# Reading the interface between a minibinder and a lipocalin-like protein

The target is a lipocalin-like domain-containing protein from a Methylococcaceae bacterium: MKFIKLIIITSLMVPFTANAETALNQSDILGSWNLNWEANNPTGEGANSGSNFETTWSFKSDGSMTSSSINFDPNTRVKNFSATLKYRIEDGKLIKQVAPGRSTEDSCAAVEMNGSDLLLKCRFRYFSLTKK

The starting design is a 68-residue minibinder: MVKLLDASKYDKYVIVDIEDDDGREYILYKNLKSDVYIATREGGSFTSFDDLDDEMKEIAKKAAKKFQ

Modelled complex:
């Protein structure tokens, strides 16, 4: 009389690698974010991190966003600049105007998102953001 | 080749869109009341106008002049 022991329903914890982009909701991005860097790659290698500019992206619930920059160079002719753009969330992606009054839009996927950090992949560049 | 993509008056600015030789797009804001330009890449960080290619600078100035 042989009992076939039930062996191993639990033997494989296959590492689950989530390479998928994270779907954005408006609630995920509302508020203000510091722009840490922008680059042609997802790691920020070669990014201009030594700039005298500090840039903030602010998203409002009314579908407007502001890109605002302060230049700390004491000799600059332009200390502050801001532009207001329309944005929306469509199919889990950030869609925003490329400039005020333009119908041309950029499309950005969240390729990394945790509580206060967001990495966006847009048409031409990656943008690293940290919630203020 | 550097290309002028668009130019229009918006609020207190002339906004000029340019594509460089590598296909990168620049958005240039000229204040209507001064000779100062601000350059950005498609809603990203600032790029100094003075650091742009001379051809890009001249195309932007020529395009903005139509609104003076």
């Amino acid at each position: 009389m042989k009992f076939i022991k039930l062996i191993i329903i639990t033997s494989l914890m296959v590492p689950f690698t989530a390479n998928a982009e994270t779907a954005l909701n408006q609630s995920d991005i509302l508020g203000s974010w510091n722009l840490n860097w922008e680059a042609n790659n997802p790691t920020g290698e070669g990014a201009n991190s030594g700039s005298n500019f500090e840039t903030t992206w602010s998203f409002k619930s009314d579908g407007s966003m502001t890109s605002s920059s302060i230049n700390f160079d004491p000799n600059t002719r332009v200390k502050n600049f801001s532009a207001t753009l329309k944005y929306r969330i469509e199919d889990g992606k950030l869609i925003k105007q490329v400039a005020p009054g333009r119908s041309t839009e950029d499309s950005c996927a969240a390729v990394e998102m945790n509580g206060s950090d967001l990495l966006l992949k847009c048409r031409f560049r990656y943008f690293s953001l940290t919630k203020k | 080749m550097v290309k002028l993509l668009d130019a229009s008056k918006y609020d207190k600015y002339v906004i000029v869109d340019i594509e460089d030789d590598d296909g990168r797009e620049y958005i240039l804001y000229k204040n209507l009341k001064s000779d100062v330009y601000i350059a950005t890449r498609e809603g990203g960080s600032f790029t100094s106008f003075d650091d742009l290619d001379d051809e890009m600078k001249e195309i932007a100035k020529k395009a903005a002049k139509k609104f003076q």

On the target, the site includes the aromatic strand residues Phe53 and Phe81, nearby Glu38, a loop bearing Arg77 and Val78, and another running through Val98, Ala99, Pro100, Gly101 and Arg102. The binder meets these with four strands and the loop that follows them.

Every structure and change in binding here is a prediction, not a measurement. Each mutant is built on the running best and compared with it, and mutations are always in the binder.

## The Arg102 loop and the Phe81 patch

Q: Asp17 forms a salt bridge with the target's Arg102, and Phe46 rests against its Phe53, Ser69 and Phe81. What happens with Asp17 to Trp and Phe46 to Arg?

A: Computed binding goes down sharply, and no reliable pose emerges. One mutation removes a charge pair and the other puts a charge in an aromatic patch, so either could be responsible.

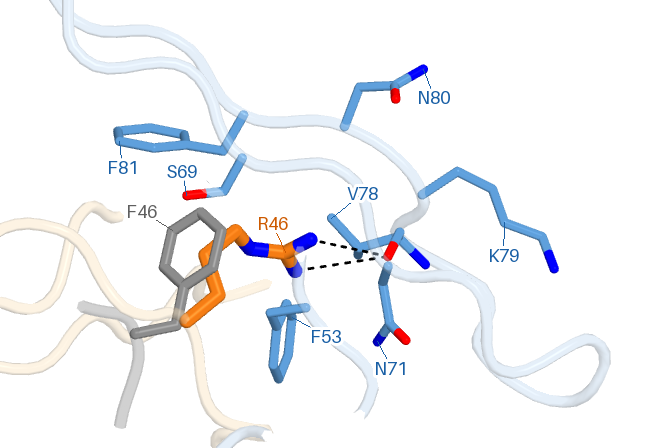
Phe46 to Arg near Phe53, Ser69 and Phe81, with the old side chain gray, the new one orange and target residues blue. Throughout, dashed lines are the polar contacts of just the one model drawn; the text counts only contacts that most of the models share.

Q: Tyr10 lies on the target's Pro100 and Gly101, Tyr13 on its Phe81, and Asp17 pairs with its Arg102. What about Tyr10 to Arg, Tyr13 to His and Asp17 to Ser?

A: This is expected to be a much weaker binder, with an uncertain placement. Trading an acid for a base beside an arginine-bearing loop is probably costly, as is giving up aromatic surface.

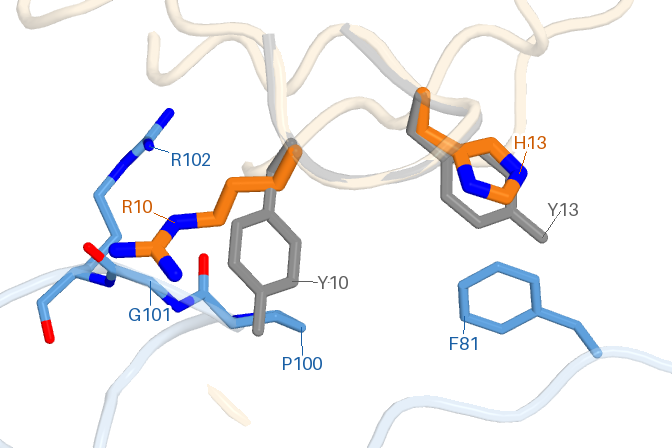
Tyr10 to Arg and Tyr13 to His, laid onto the earlier pose, with the target's Phe81, Pro100 and Arg102.

Q: Ala7 grazes the target's Arg102, Tyr29 spans its Phe81 and Pro100, and Val36 meets its Arg77 and Val78. How do Ala7 to Ser, Tyr29 to Asn and Val36 to Ala fare?

A: The set is predicted to be strongly deleterious, leaving no trustworthy complex. Tyr29 is a plausible culprit, since a small amide cannot cover the same nonpolar surface.

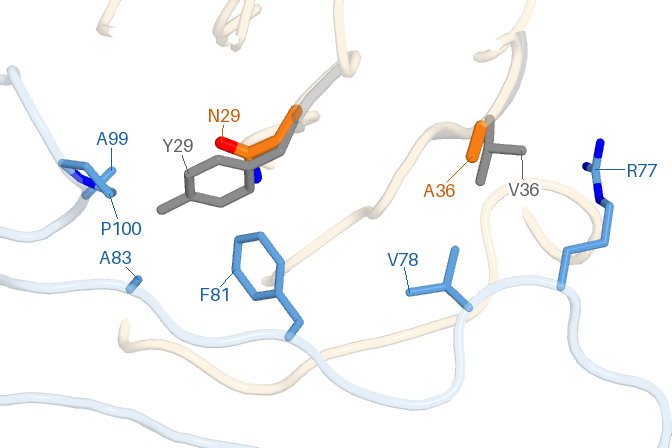
Tyr29 to Asn and Val36 to Ala beside the target's Arg77, Val78, Phe81 and Pro100.

Q: Asp6 pairs with the target's Arg102, Tyr29 touches its Phe81 and Pro100, and Ser45 hydrogen-bonds to its Glu38 through side chain and backbone. What follows from Asp6 to Gln, Tyr29 to Leu and Ser45 to Ala?

A: The mutant is predicted to bind more weakly. Gln6 hydrogen-bonds to Arg102, Ala45 keeps only the backbone bond, and Gly43 gains a backbone bond to the target's Val98. Leu29 reaches Phe81 but not Pro100, which may be the important loss.

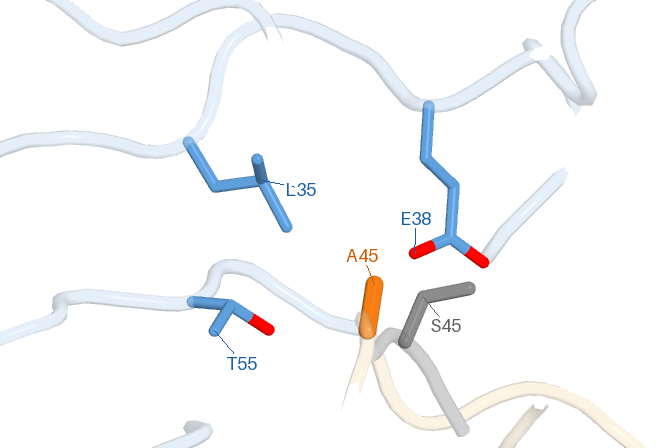
Ser45 to Ala with the target's Leu35, Glu38 and Thr55.

Q: Ile15 sits against the target's Pro100 and Arg102, Ile27 against its Ala99, and Ser45 bonds to its Glu38. What do Ile15 to Phe, Ile27 to Leu and Ser45 to Arg do?

A: Computed binding falls steeply, and the pose is in doubt. Arginine could in principle pair with Glu38, but it and the new phenylalanine may be too bulky for their places.

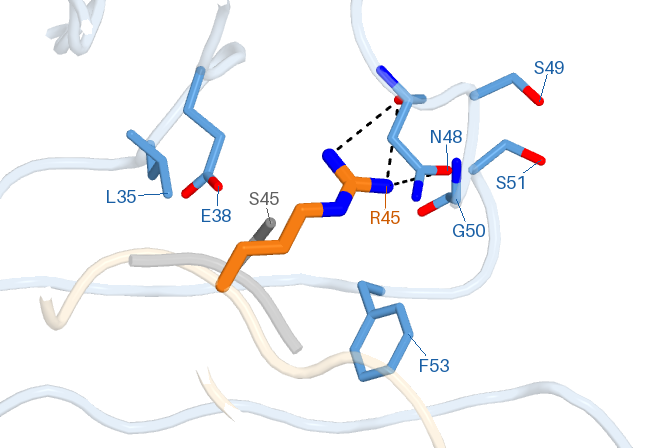
Ser45 to Arg near the target's Leu35, Glu38 and Phe53.

Q: Asp6 and Ser8 both make polar contacts with the target's Arg102, while Ile38 nestles against its Val78 and Phe81. What about Asp6 to Gln, Ser8 to Gln and Ile38 to Leu?

A: A far weaker binder is expected, with no dependable pose. Glutamine may be too long at position 8, and leucine branches differently from isoleucine, which could spoil the fit against Phe81.

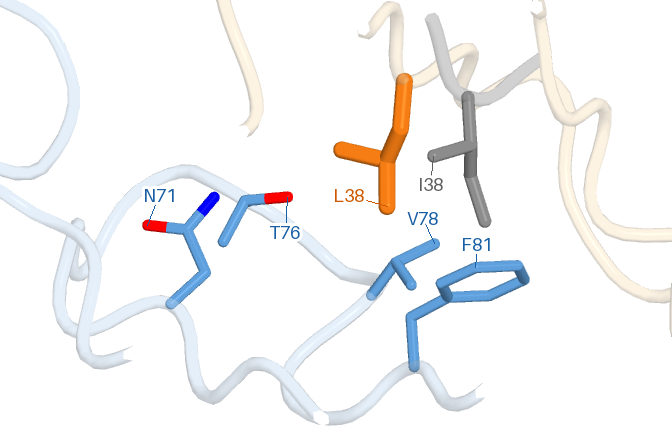
Ile38 to Leu beside the target's Val78 and Phe81.

## The binder's loop and its neighbours

Q: Glu42 touches the target's Phe124 and lies near its Asp106, while Asn31 and Thr47 have no steady partners. What comes of Asn31 to Ile, Glu42 to Gly and Thr47 to Met?

A: This mutant is predicted to bind much more tightly and becomes the running best. The new residues only brush the target: Ile31 at Val78, Gly42 at Val98, Met47 at Phe53. Phe46 now also reaches the target's Thr55 and Ser68, and Arg41 its Asn48. Removing the repulsion from Asp106 may let the loop settle, though no mutation is tested alone.

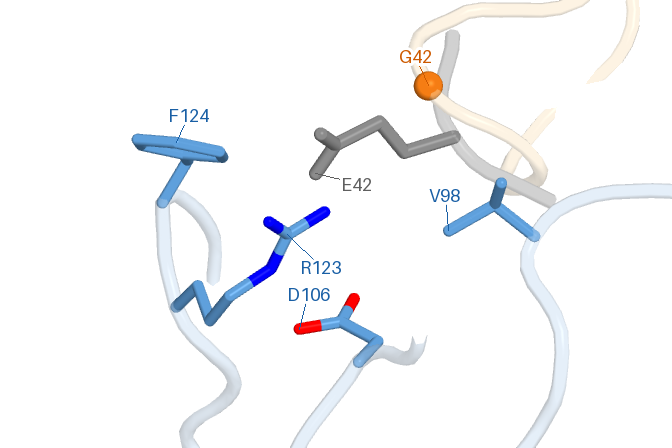
Glu42 to Gly with the target's Val98, Asp106, Arg123 and Phe124.

Q: The backbone of Gly43 bonds to the target's Lys96, and Phe46 covers its Phe53, Thr55, Ser67 to Ser69, and Phe81. How do Gly43 to Ser and Phe46 to Leu compare?

A: Together they are predicted to be highly deleterious. Ser43 bonds to Lys96 and touches the target's Val98, but Leu46 keeps only Phe53, Ser69 and Phe81. Leucine probably underfills the site, and the loop may also need glycine's flexibility.

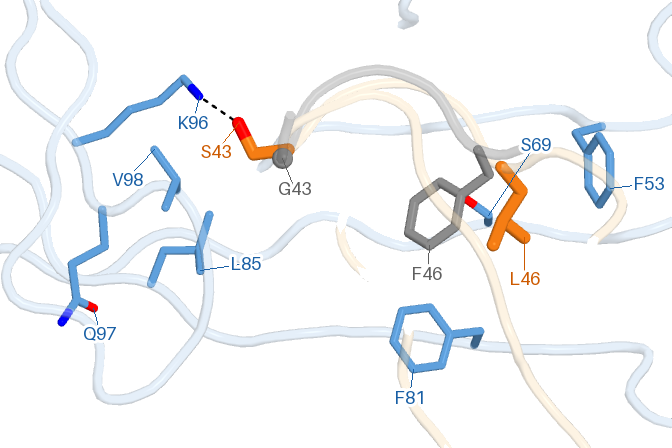
Phe46 to Leu and Gly43 to Ser among the target's Phe53, Phe81, Lys96 and Val98.

Q: Tyr10 covers the target's Pro100 and Gly101, Tyr29 meets its Phe81, Ala83 and Pro100, and Asp50 makes no lasting contact. What happens with Tyr10 to Asp, Tyr29 to Phe and Asp50 to Lys?

A: Computed binding drops a long way. Phe29 keeps the same partners and Lys50 finds none, while Asp10 hardly reaches Pro100 and Arg41 leaves the target's Asn48. The likeliest cause is losing the flat ring that lay over proline and glycine.

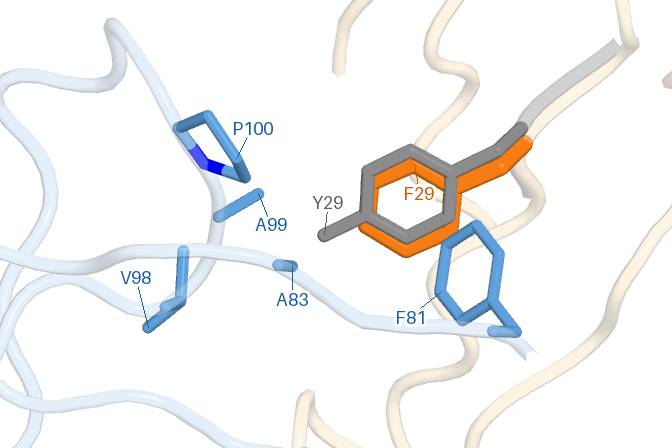
Tyr29 to Phe with the target's Phe81, Ala83 and Pro100.

Q: Ser8 hydrogen-bonds to the target's Arg102, Asp35 pairs with its Arg77, and Ser45 bonds to its Glu38. What is the effect of Ser8 to Asp, Asp35 to Gly and Ser45 to Ala?

A: The combination is predicted to be beneficial and is carried forward. Asp8 forms a salt bridge with Arg102, plausibly the main gain. Gly35 gives up Arg77, but the backbone of Ser34 bonds to it instead. Ala45 keeps its backbone bond and touches the target's Thr55, while Ile31 replaces Tyr13 and Tyr29 against the target's Phe81. Ala45 also appeared in a mutant predicted to be weaker, so its own contribution is unclear.

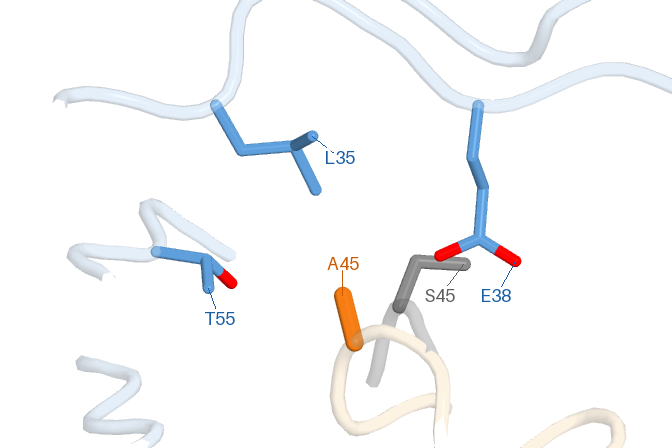
Ser45 to Ala beside the target's Leu35, Glu38 and Thr55.

## Strand 4 and the contacts around Arg102

Q: Asp6 pairs with the target's Arg102, Ala7 skims it, and Val36 leans on its Arg77 and Val78. What about Asp6 to Asn, Ala7 to Ser and Val36 to Ile?

A: The change is predicted to be neutral, so the running best stays. Ile36 keeps both partners, Ser7 has none, and Ser34 loses its bond to Arg77. Asn6 gives up the salt bridge, perhaps cheaply because Asp8 and Asp17 already serve Arg102.

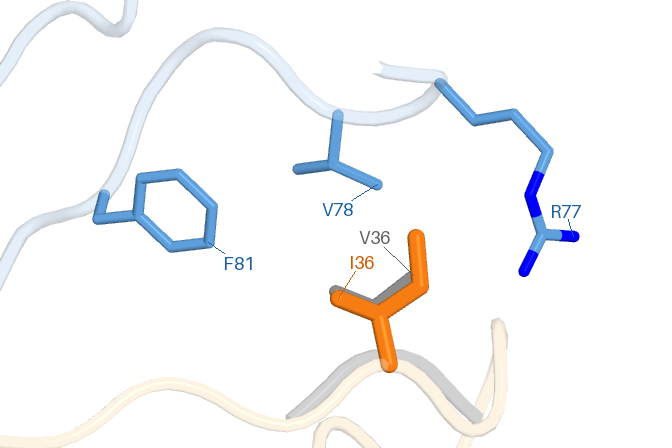
Val36 to Ile with the target's Arg77, Val78 and Phe81.

Q: Val16 just reaches the target's Arg102, Ile38 contacts its Phe53 and Phe81, and Gly43 bonds to its Lys96. How do Val16 to Gln, Ile38 to Tyr and Gly43 to Val fare?

A: The mutant is expected to be a much weaker binder and cannot be placed with confidence. Added bulk at positions 38 and 43, both close against the target, is a reasonable suspect.

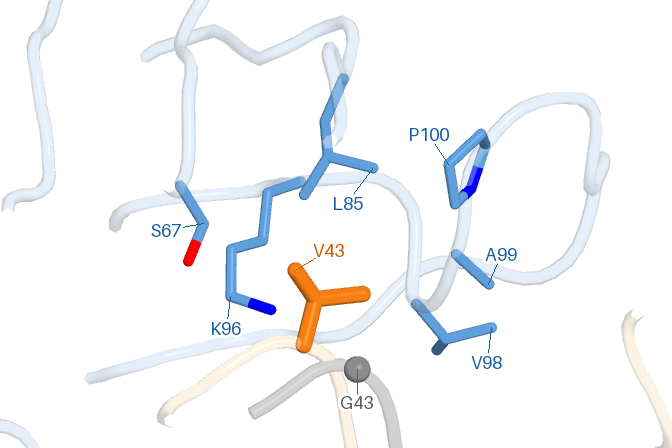
Gly43 to Val near the target's Ser67, Lys96 and Val98.

Q: With Asp6 paired to the target's Arg102 and Val36 against its Arg77 and Val78, what do Asp6 to Glu and Val36 to Met do?

A: Computed binding is essentially unchanged, and neither is kept. Glu6 preserves the salt bridge, Met36 trades Arg77 for the target's Phe81, and Ser34 again loses its bond. Both positions seem to have room for a somewhat longer side chain.

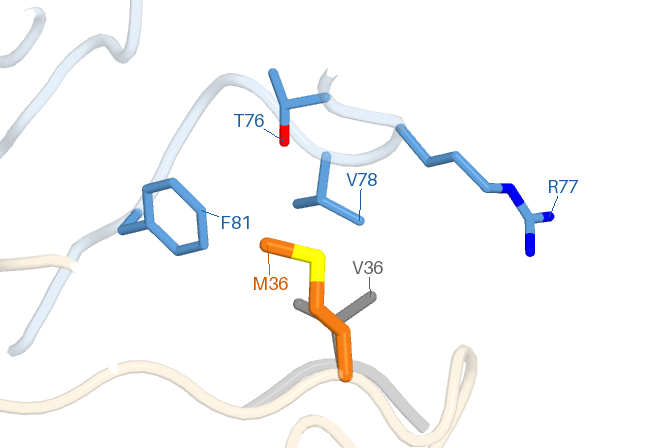
Val36 to Met with the target's Arg77, Val78 and Phe81.

## The surface around Ser69 and Phe81

Q: Asp17 pairs with and presses against the target's Arg102, and Phe46 now lies over its Ser69, Phe81, Ser82 and Ala83. What follows from Asp17 to Glu and Phe46 to Ile?

A: This pair is predicted to bind far more weakly. Glu17 keeps the salt bridge without the close packing, and Ile15 loses its backbone bond to Arg102. Ile46 gains the target's Phe53 but misses Ser82 and Ala83. Similar chemistry apparently cannot make up for a different shape at one or both positions.

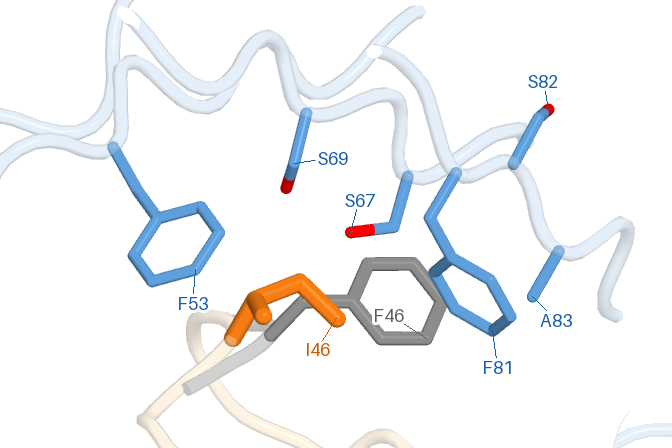
Phe46 to Ile among the target's Phe53, Ser69, Phe81, Ser82 and Ala83.

Q: Ala7 and Val16 lightly touch the target's Arg102, and Ala45 sits by its Glu38 and Thr55. What about Ala7 to Glu, Val16 to Phe and Ala45 to Thr?

A: Computed binding goes down heavily, with no convincing pose. Branched threonine may crowd the loop, or Phe16 may disturb the binder's own fold; the contacts do not settle it.

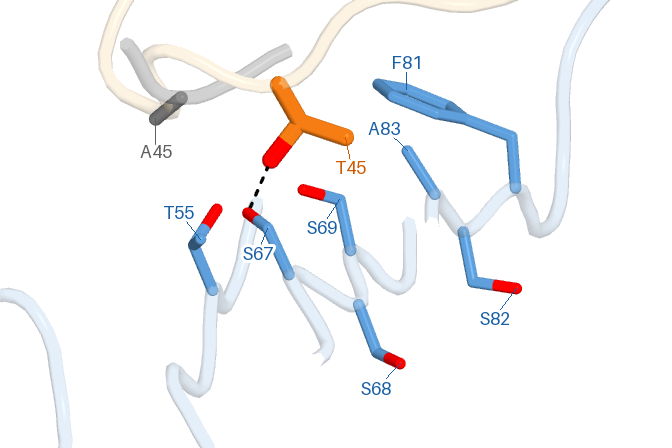
Ala45 to Thr near the target's Thr55, Ser67 and Ser69.

Q: Ala7 grazes the target's Arg102, Val36 meets its Arg77 and Val78, and Gly44 skims its Glu38, Trp57, Ser67 and Phe127. What happens with Ala7 to Trp, Val36 to Phe and Gly44 to Tyr?

A: These are predicted to be severely deleterious, and the binding mode is uncertain. Gly44 is closely surrounded even without a side chain, so tyrosine probably has nowhere to go, though the other rings may contribute.

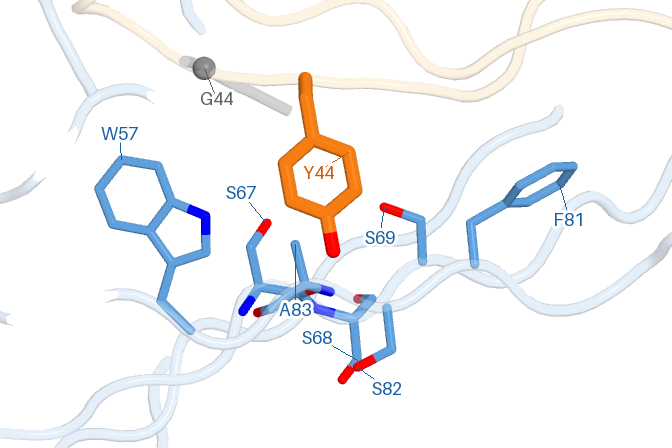
Gly44 to Tyr, laid onto the earlier pose, with the target's Trp57, Ser67 and Phe81.

Q: Asp8 pairs with the target's Arg102, and Phe46 covers its Ser69 and Phe81 to Ala83. How do Asp8 to Gln and Phe46 to Leu compare?

A: A much weaker binder is expected. Gln8 scarcely contacts Arg102, Leu46 reaches the target's Phe53 but leaves Ser82 and Ala83, and Tyr10 slips off its Pro100. Losing both a charge pair and the broad ring likely loosens the interface.

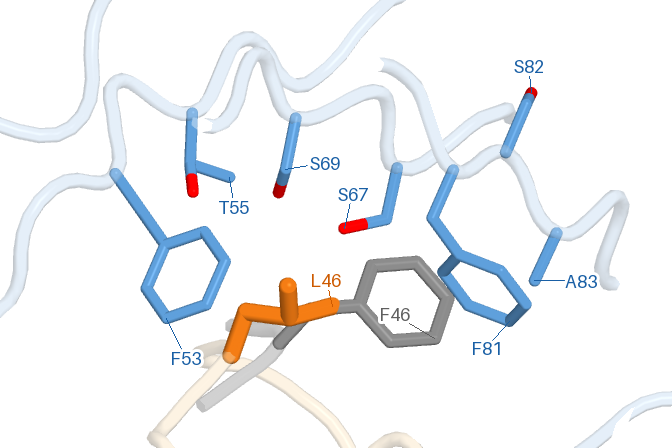
Phe46 to Leu with the target's Phe53, Ser69, Phe81 and Ala83.

## The Pro100 and Arg77 loops

Q: Asp17 pairs with the target's Arg102, Tyr29 lies between its Ala83 and Pro100, and the backbone of Ser34 bonds to its Arg77. What comes of Asp17 to Glu, Tyr29 to Trp and Ser34 to Glu?

A: The mutant is predicted to bind much more weakly, without a credible pose. Tryptophan may overfill the space beside Pro100, and Glu17 recurs from another mutant with a large predicted loss.

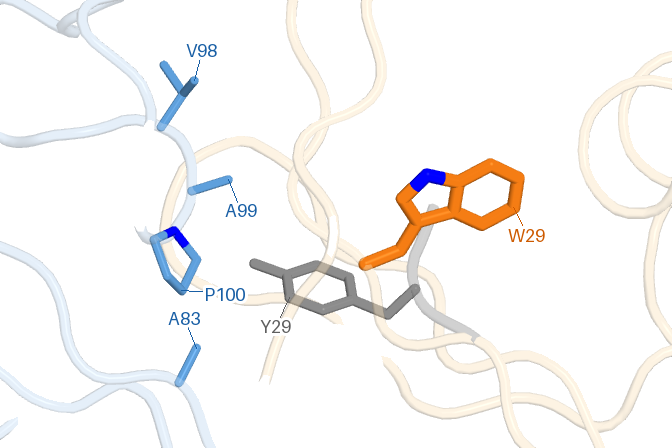
Tyr29 to Trp, laid onto the earlier pose, with the target's Ala83, Val98, Ala99 and Pro100.

Q: Asp6 forms a salt bridge with the target's Arg102, and Val36 touches its Arg77 and Val78. What do Asp6 to Lys and Val36 to Ala do?

A: Computed binding goes up, making this the running best. Lys6 lies against Arg102 despite their like charges, and Ala36 keeps only Arg77, so these contacts do not explain the gain. Elsewhere, Tyr13 and Tyr29 return to the target's Phe81 and Ile27 meets its Val98, hinting at a closer seating. The earlier predicted loss with Ala36 may therefore have come from its companions.

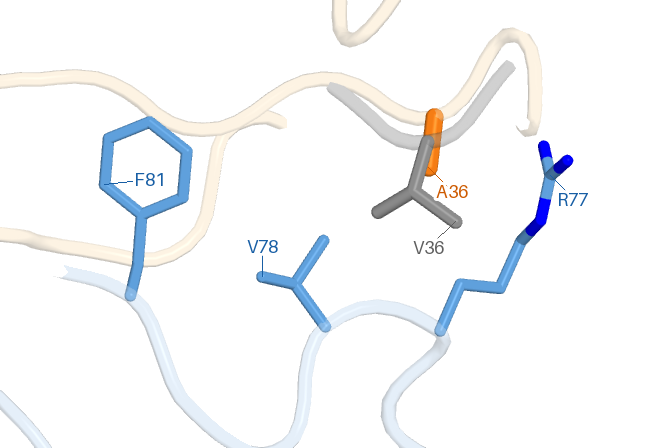
Val36 to Ala with the target's Arg77, Val78 and Phe81.

## What this target wants

That last mutant is the overall best. It has a confidently modelled interface and is predicted to bind far more tightly than the start. It carries Asp6 to Lys, Ser8 to Asp, Asn31 to Ile, Asp35 to Gly, Val36 to Ala, Glu42 to Gly, Ser45 to Ala and Thr47 to Met.

Its sequence is: MVKLLKADKYDKYVIVDIEDDDGREYILYKILKSGAYIATRGGGAFMSFDDLDDEMKEIAKKAAKKFQ

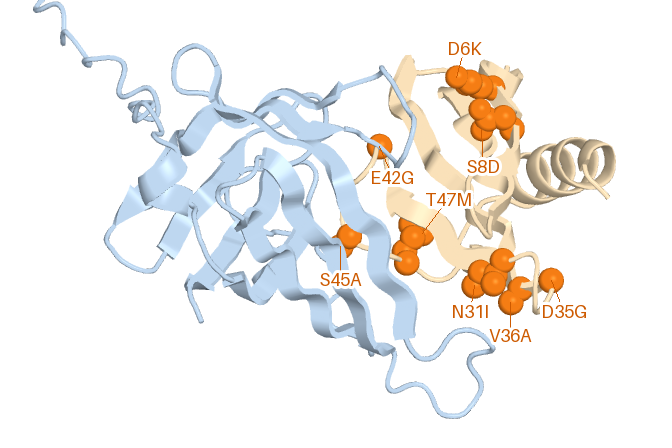
The final complex, with the target pale blue, the binder pale orange and side chains that differ from the start as orange spheres.

Since mutations always came in groups, each preference is an inference. Around the target's Arg102, the predictions favor short acids at binder positions 8 and 17, with Ile15 supplying a backbone hydrogen bond. Position 6 accepts acidic, neutral or basic side chains. For the target's Pro100 and Phe81, they favor Tyr10, Tyr13 and Tyr29, backed by nonpolar Ile31 and Ile38, while position 36 tolerates alanine through methionine.

In the binder's loop, the predictions favor Phe46, whose every replacement came with a large computed loss, preceded by small residues: glycine at 42, 43 and 44, and alanine or serine at 45. They disfavor an acid near the target's Asp106, added bulk in that loop, and smaller or polar substitutes for the aromatic rings.